The target was a DUF3597 domain-containing protein from Granulibacter bethesdensis: MSLFNSIVDKIVHYASNLVSGAKADPASAKPEPGETSTASSGAVSGTGSSLQSVDIGATLSRLAEQHGQGLNWQSSIVDLLKLLGLDSSLQARQTLANELNVHAGEAGSAEQNIALHQAVVQKLAAHGGKWPG

The starting design was an 81-residue minibinder: SLRARTLALVEEARRQPDMDLVRELLEEMADAIASGASDGTIRRIKRRILSVLERDERLFKRVGSPYYRDARRMRGKVRAL

This is the structural model for those sequences.
Amino acid sequence: MSLFNSIVDKIVHYASNLVSGAKADPASAKPEPGETSTASSGAVSGTGSSLQSVDIGATLSRLAEQHGQGLNWQSSIVDLLKLLGLDSSLQARQTLANELNVHAGEAGSAEQNIALHQAVVQKLAAHGGKWPG
Amino acid sequence: SLRARTLALVEEARRQPDMDLVRELLEEMADAIASGASDGTIRRIKRRILSVLERDERLFKRVGSPYYRDARRMRGKVRAL
Repeated sequence: MSLFNSIVDKIVHYASNLVSGAKADPASAKPEPGETSTASSGAVSGTGSSLQSVDIGATLSRLAEQHGQGLNWQSSIVDLLKLLGLDSSLQARQTLANELNVHAGEAGSAEQNIALHQAVVQKLAAHGGKWPG
Repeated sequence: SLRARTLALVEEARRQPDMDLVRELLEEMADAIASGASDGTIRRIKRRILSVLERDERLFKRVGSPYYRDARRMRGKVRAL
């Protein structure tokens, strides 16, 4: 159980909700099965909690419009965690920093928080996520 | 009073993202005032807060964060303490 995996899970969750709301055509486009009308292809691949092809920027921008007005998730780890509904406390951030081996400054300093945010962004990109900019 | 003004800044820092260290130092300053610590001790804590905020402003500007404005504003308020 890791806080980074919780971040991934939340992003995947909200990306699924946005796709369901915005790109959720009736399943008529998904099940173009040969002769068996099964929608197994998409559902089966969802068990891995993968960020591949997830547009994190679009997902978080839509989420910020709906829930997180004023949250600067693009440059603030505190705001990113708040936007995702995760624990954004100093204690949680110290735990996440230890998970990611981030030791750029004193606990609670902007230097440490900035480095932590950058490490999260880099790790999300390594998981196949698409980050803005 | 100095203590009252310092406590007001603690609450302001509590509302700002990325100011946990500043908030903790302001709390330390308020505690030192309340306990009757020497003026030299209080000035030392204030100087540390100002140094942290100056660094924060530069870092926020470097990364394009709008929070450099908040750091600058807080630094002015702490300087006036």

The site on the target combined helical residues (V78, D79, L90, R93, A110, E111, N113, I114 and Q118) with two stretches of loop, one holding G70, N72, S75 and S76, the other running from E106 to S109. The binder met it with the loop leading into helix 2 and with parts of helices 2, 3 and 4. All structures and effects described here were computed, and none was measured experimentally.

## Variant 1: D18G

The binder's loop residue D18 lay against the target's N113 and hydrogen-bonded to it. With glycine there, predicted affinity fell sharply, and the complex could no longer be modelled reliably. Glycine probably both forfeited the hydrogen bond and loosened the loop.

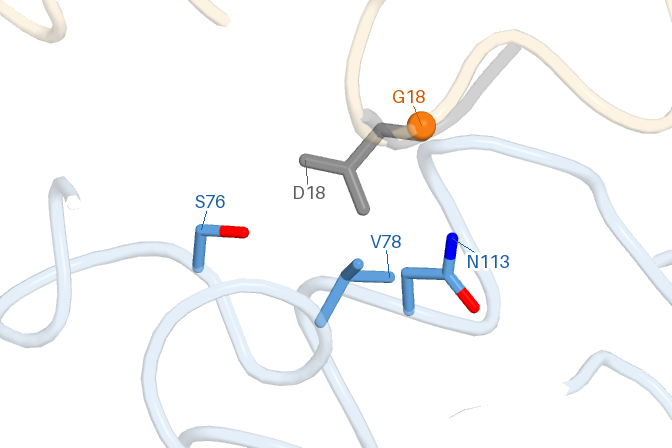
D18G laid onto the earlier design's pose near target S76, V78 and N113, with the old side chain gray, the new one orange and target residues blue. Each close-up shows one of several predicted models, with close polar atoms joined by dashes; the text goes by what most predictions agree on, which may be fewer bonds.

## Variant 2: V52A

V52, in binder helix 3, had no lasting contact with the target. Trimming it to alanine was predicted to be harmful, and left the binder's placement uncertain. No interface contact explained this, though valine may have supported the binder's own fold.

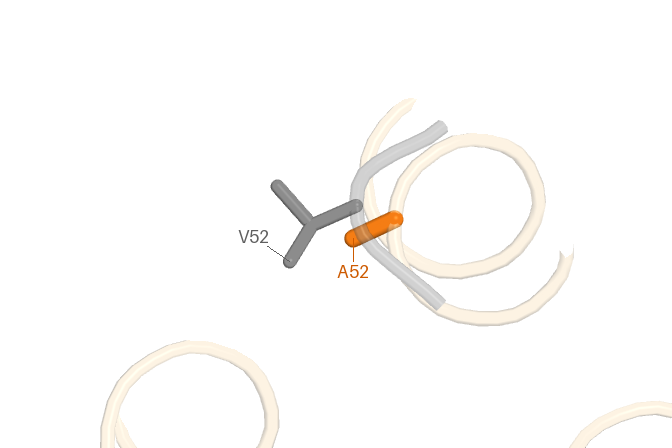
V52A, with no target residue close enough to draw.

## Variant 3: R48E

This swap reversed the charge of R48, in binder helix 3, which formed a salt bridge with the target's E106. It was predicted to be harmless, though no improvement. The glutamate found no partner, and the bridge from binder R55 to target E111 also disappeared, suggesting that neither pair contributed much.

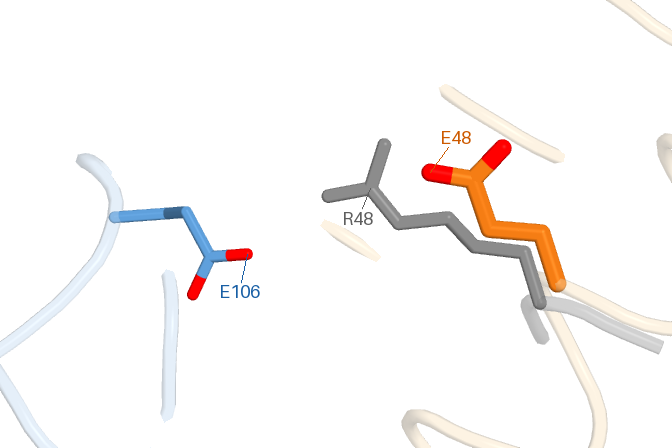
R48E beside target E106.

## Variant 4: D18Y

The binder's D18, hydrogen-bonded to target N113, was next replaced by tyrosine. The variant was predicted to bind far more weakly, and no trustworthy arrangement of the two proteins emerged. Since both removing and enlarging the side chain were costly, this spot seemed to need a compact hydrogen-bond acceptor.

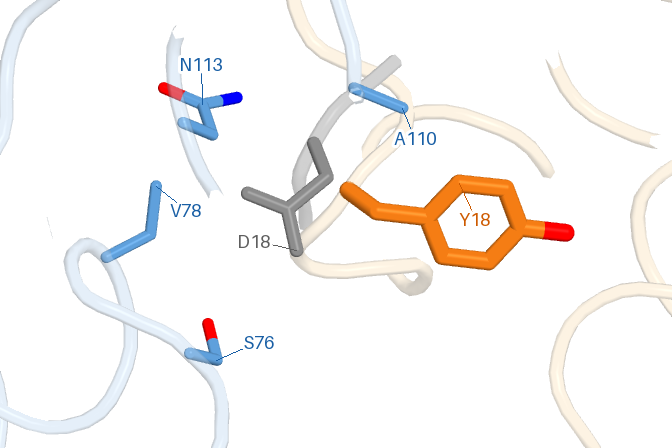
D18Y among target S76, V78, A110 and N113.

## Variant 5: Y67F

Y67, in binder helix 4, rested on the target's N72 and hydrogen-bonded to D79. Predicted affinity fell when phenylalanine took its place. The ring still met N72 and now touched target S76, but the bond to D79 was gone. That pointed to the hydroxyl, a good donor for a carboxylate, as the useful feature.

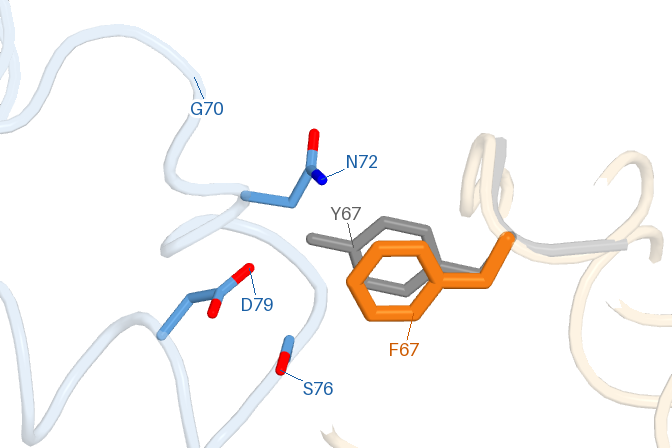
Y67F with target G70, N72, S76 and D79.

## Variant 6: L21A

L21, in binder helix 2, nestled against the target's E106, G108 and S109, and shared a backbone hydrogen bond with G108. The swap to alanine was predicted to be severely damaging, leaving no dependable model of the complex. Alanine can make the same backbone bond, so the likelier loss was the bulk that covered this loop.

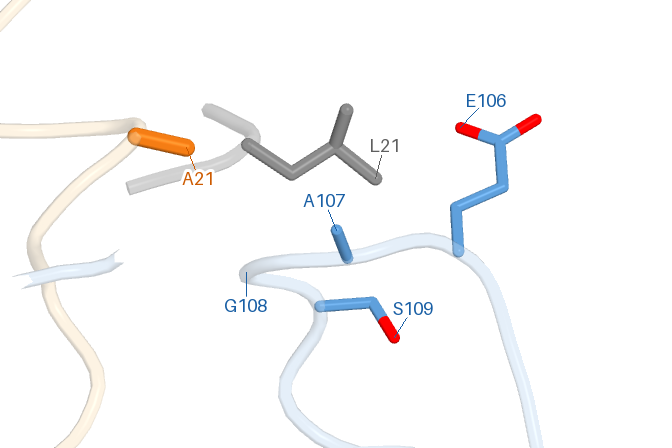
L21A against the target loop from E106 to S109.

## Variant 7: P17V

The binder's loop residue P17 leaned on the target's V78. Valine was predicted to be tolerated, with no real gain. It kept the V78 contact, so proline's rigid ring was apparently dispensable.

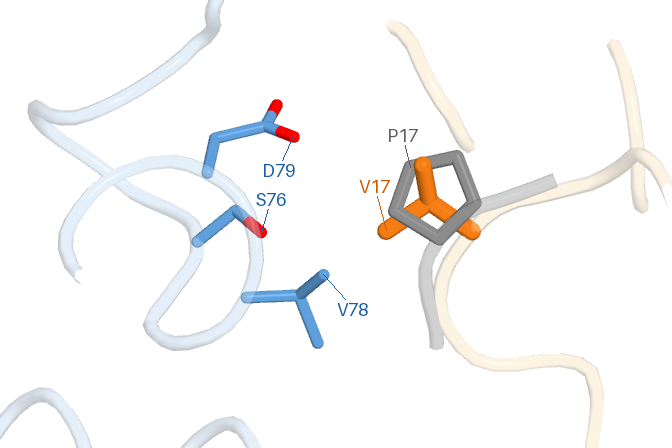
P17V near target S76, V78 and D79.

## Variant 8: R23A

R23, in binder helix 2, made no regular contact with the target. Predicted affinity rose with alanine, and this variant became the running best. A23 did not reach the target either, but binder D18 gained a contact with target A110. The benefit was presumably indirect, perhaps a small settling of the neighbouring loop.

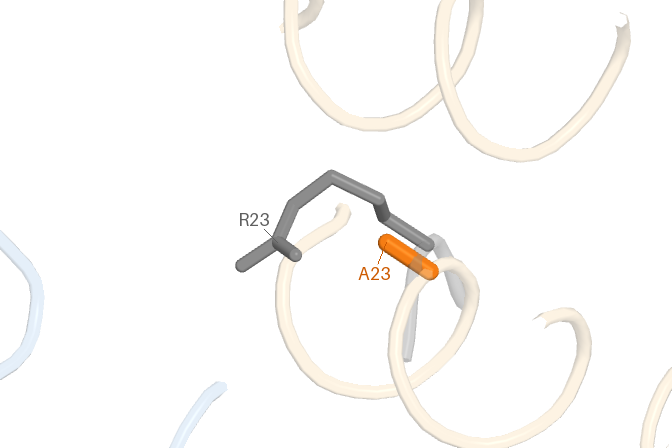
R23A, with no target residue within drawing range.

## Variant 9: M19G

M19, at the start of binder helix 2, only grazed the target's G108. With glycine the design was predicted to bind more tightly, and the swap was carried forward alongside R23A. G19 had no persistent target contact, so the contacts offered no explanation. Extra backbone freedom may have helped D18, D20 and L21 seat themselves.

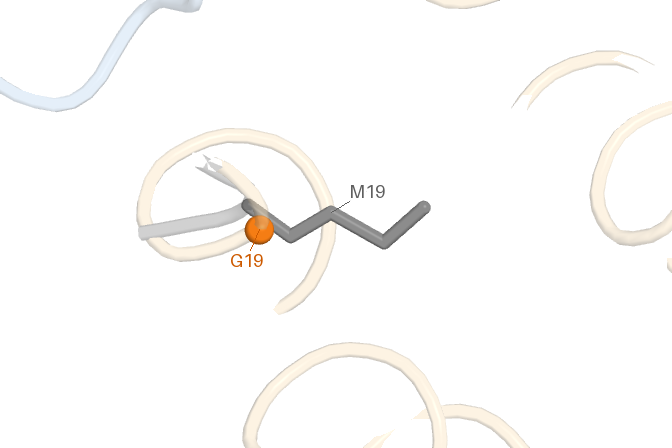
M19G, with no target residue near enough to show.

## Variant 10: D20N

D20, in binder helix 2, formed a salt bridge with the target's R93 and sat against G108. Swapping it for asparagine was predicted to be very harmful, and the binder could not be placed with any certainty. Asparagine keeps nearly the same shape without the charge, so pairing with R93 was probably central to the interface.

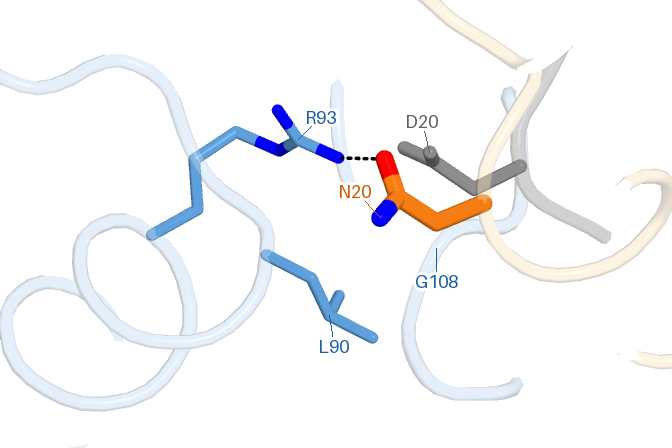
D20N with target L90, R93 and G108.

## Variant 11: S65T

In the running best, S65, in the loop before binder helix 4, hydrogen-bonded to the target's N72. Threonine brought a steep fall in predicted affinity. It lost that bond and merely brushed target S75. Binder D18 gained packing against target N113, but binder D56 came away from target A110, and binder Y67 stopped packing against target D79. The added methyl group probably crowded the turn and shifted its surroundings.

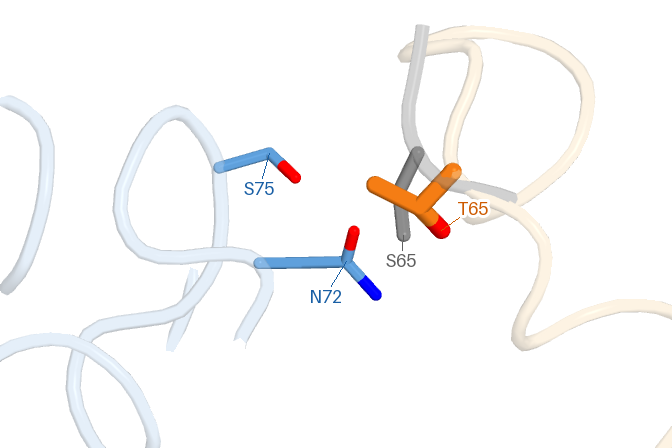
S65T near target N72 and S75.

## Variant 12: F60L

F60, in binder helix 3, covered the target's A110 and I114. Leucine was predicted to be advantageous and joined the running best. It kept both contacts, while binder P17 gained a backbone hydrogen bond to target N113 and binder Y67 reached target S76. The smaller hydrophobic side chain may have let the two surfaces settle closer together.

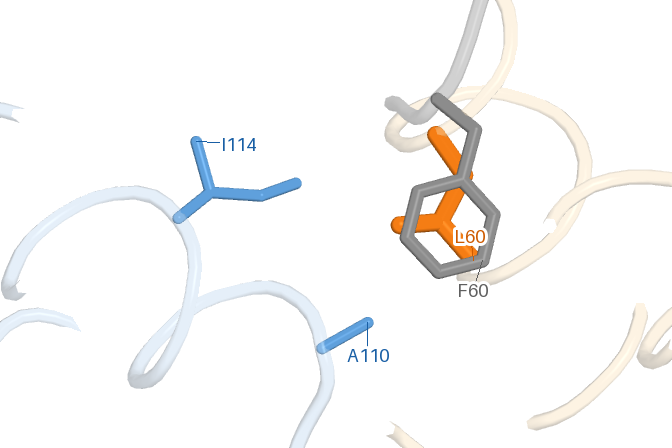
F60L against target A110 and I114.

## Variant 13: V63I

V63, also in binder helix 3, touched the target's I114. Lengthening it to isoleucine left predicted affinity essentially unchanged. I63 met the same residue, and its extra carbon apparently found nothing more to bury.

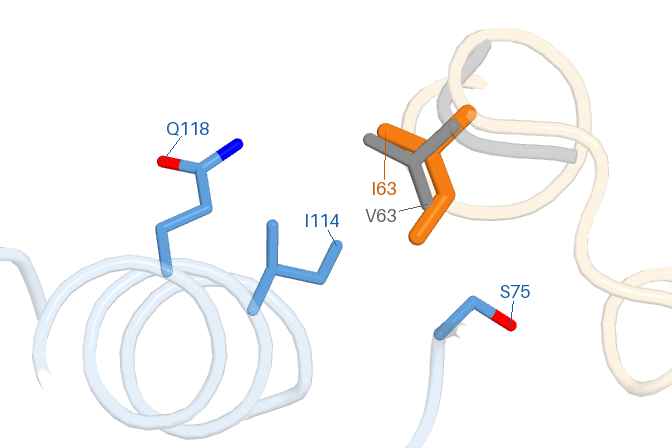
V63I with target S75, I114 and Q118.

## Variant 14: L21H

The binder's L21 now lay against target E106 and S109, still with its backbone bond to G108. Histidine was predicted to be tolerated, without advantage. It retained the E106 and S109 contacts, although the backbone bond and the bridge from binder R48 to target E106 were lost. Taken with the alanine variant, this suggested that filling the space mattered more than being strictly hydrophobic.

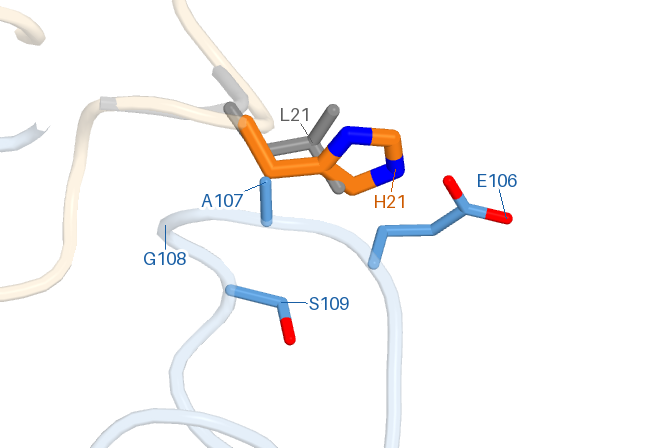
L21H beside target E106, A107, G108 and S109.

## Variant 15: E24I

E24, in binder helix 2, held no consistent contact with the target. The isoleucine variant was predicted to bind about as tightly as the running best. I24 just reached target L90, and binder L21 regained packing against target G108, but these additions were presumably too marginal to count.

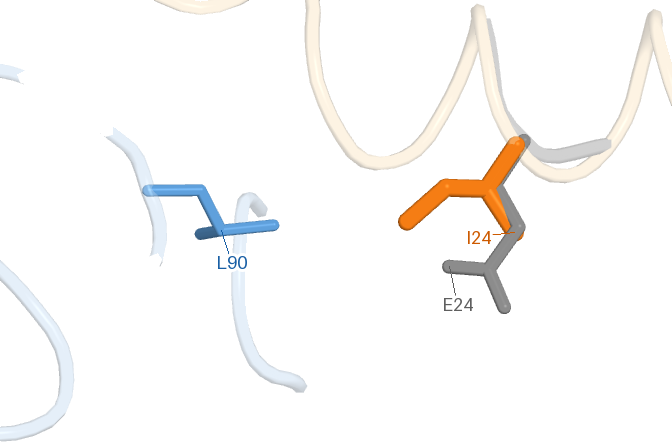
E24I near target L90.

## Variant 16: L2R

L2, in binder helix 1, lay away from the interface. Arginine was predicted to be neither helpful nor harmful. It too stayed clear of the target, which probably explained the indifference.

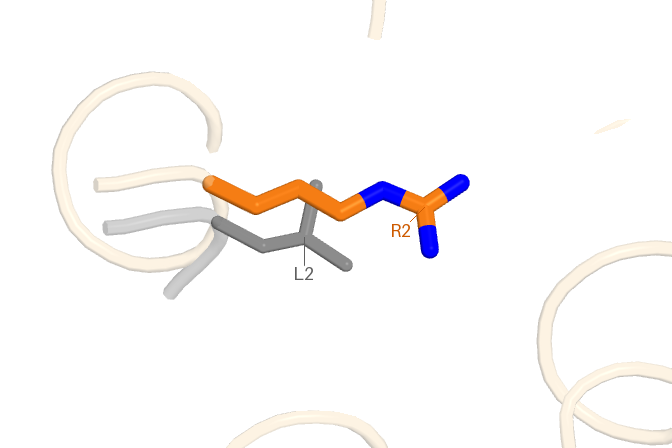
L2R, with no target residue close enough to appear.

## Variant 17: P17R

The binder's P17 rested on target V78 and by now made a backbone hydrogen bond to N113. Predicted affinity held level with arginine, and the swap was not kept. R17 maintained the V78 contact and reached target D79 to form a salt bridge, but it lost the backbone bond and came near the like-charged target K82. Gains and losses plausibly cancelled.

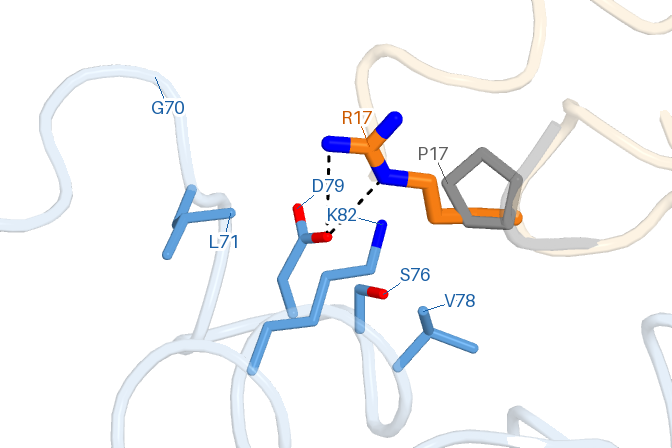
P17R among target G70, L71, S76, V78, D79 and K82.

## The final design

The best design overall carried R23A, M19G and F60L: SLRARTLALVEEARRQPDGDLVAELLEEMADAIASGASDGTIRRIKRRILSVLERDERLLKRVGSPYYRDARRMRGKVRAL

It was predicted to bind far more tightly than the starting design, and its interface was modelled with confidence. Each retained swap made a side chain smaller, and only F60L altered a residue firmly in contact with the target.

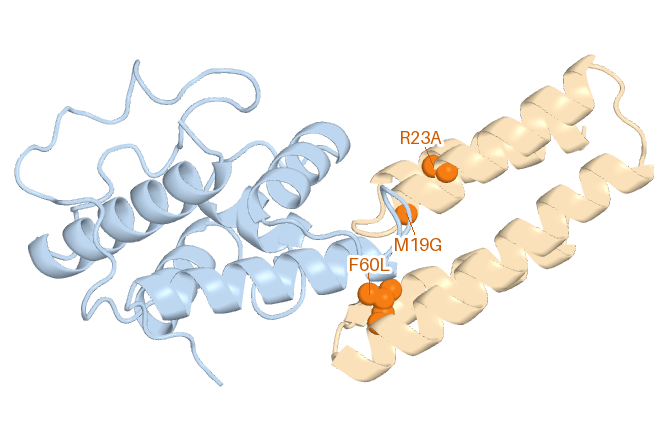
The final complex, with the target pale blue, the binder pale orange and the side chains that differ from the start as orange spheres.

## What this target wants

The predictions favored a binder anchored around the start of helix 2: aspartate at position 18 to hydrogen-bond with target N113, a negative charge at 20 facing target R93, and a side chain as substantial as leucine or histidine at 21 against the target's E106–S109 loop. Farther along, they favored serine at binder position 65 near target N72, and tyrosine at 67, with its hydroxyl toward target D79. Over target A110 and I114, leucine at 60 was preferred to phenylalanine, while valine and isoleucine served equally at 63.

Glycine at binder position 19 and alanine at 23 were favored despite not touching the target. Positions 2, 17, 24 and 48 accepted the swaps tried, and the salt bridges to target E106 and E111 looked expendable. The predictions argued against glycine or a large aromatic ring at 18, neutralizing 20, shrinking 21 or 52 to alanine, adding a branch at 65, and removing the hydroxyl at 67.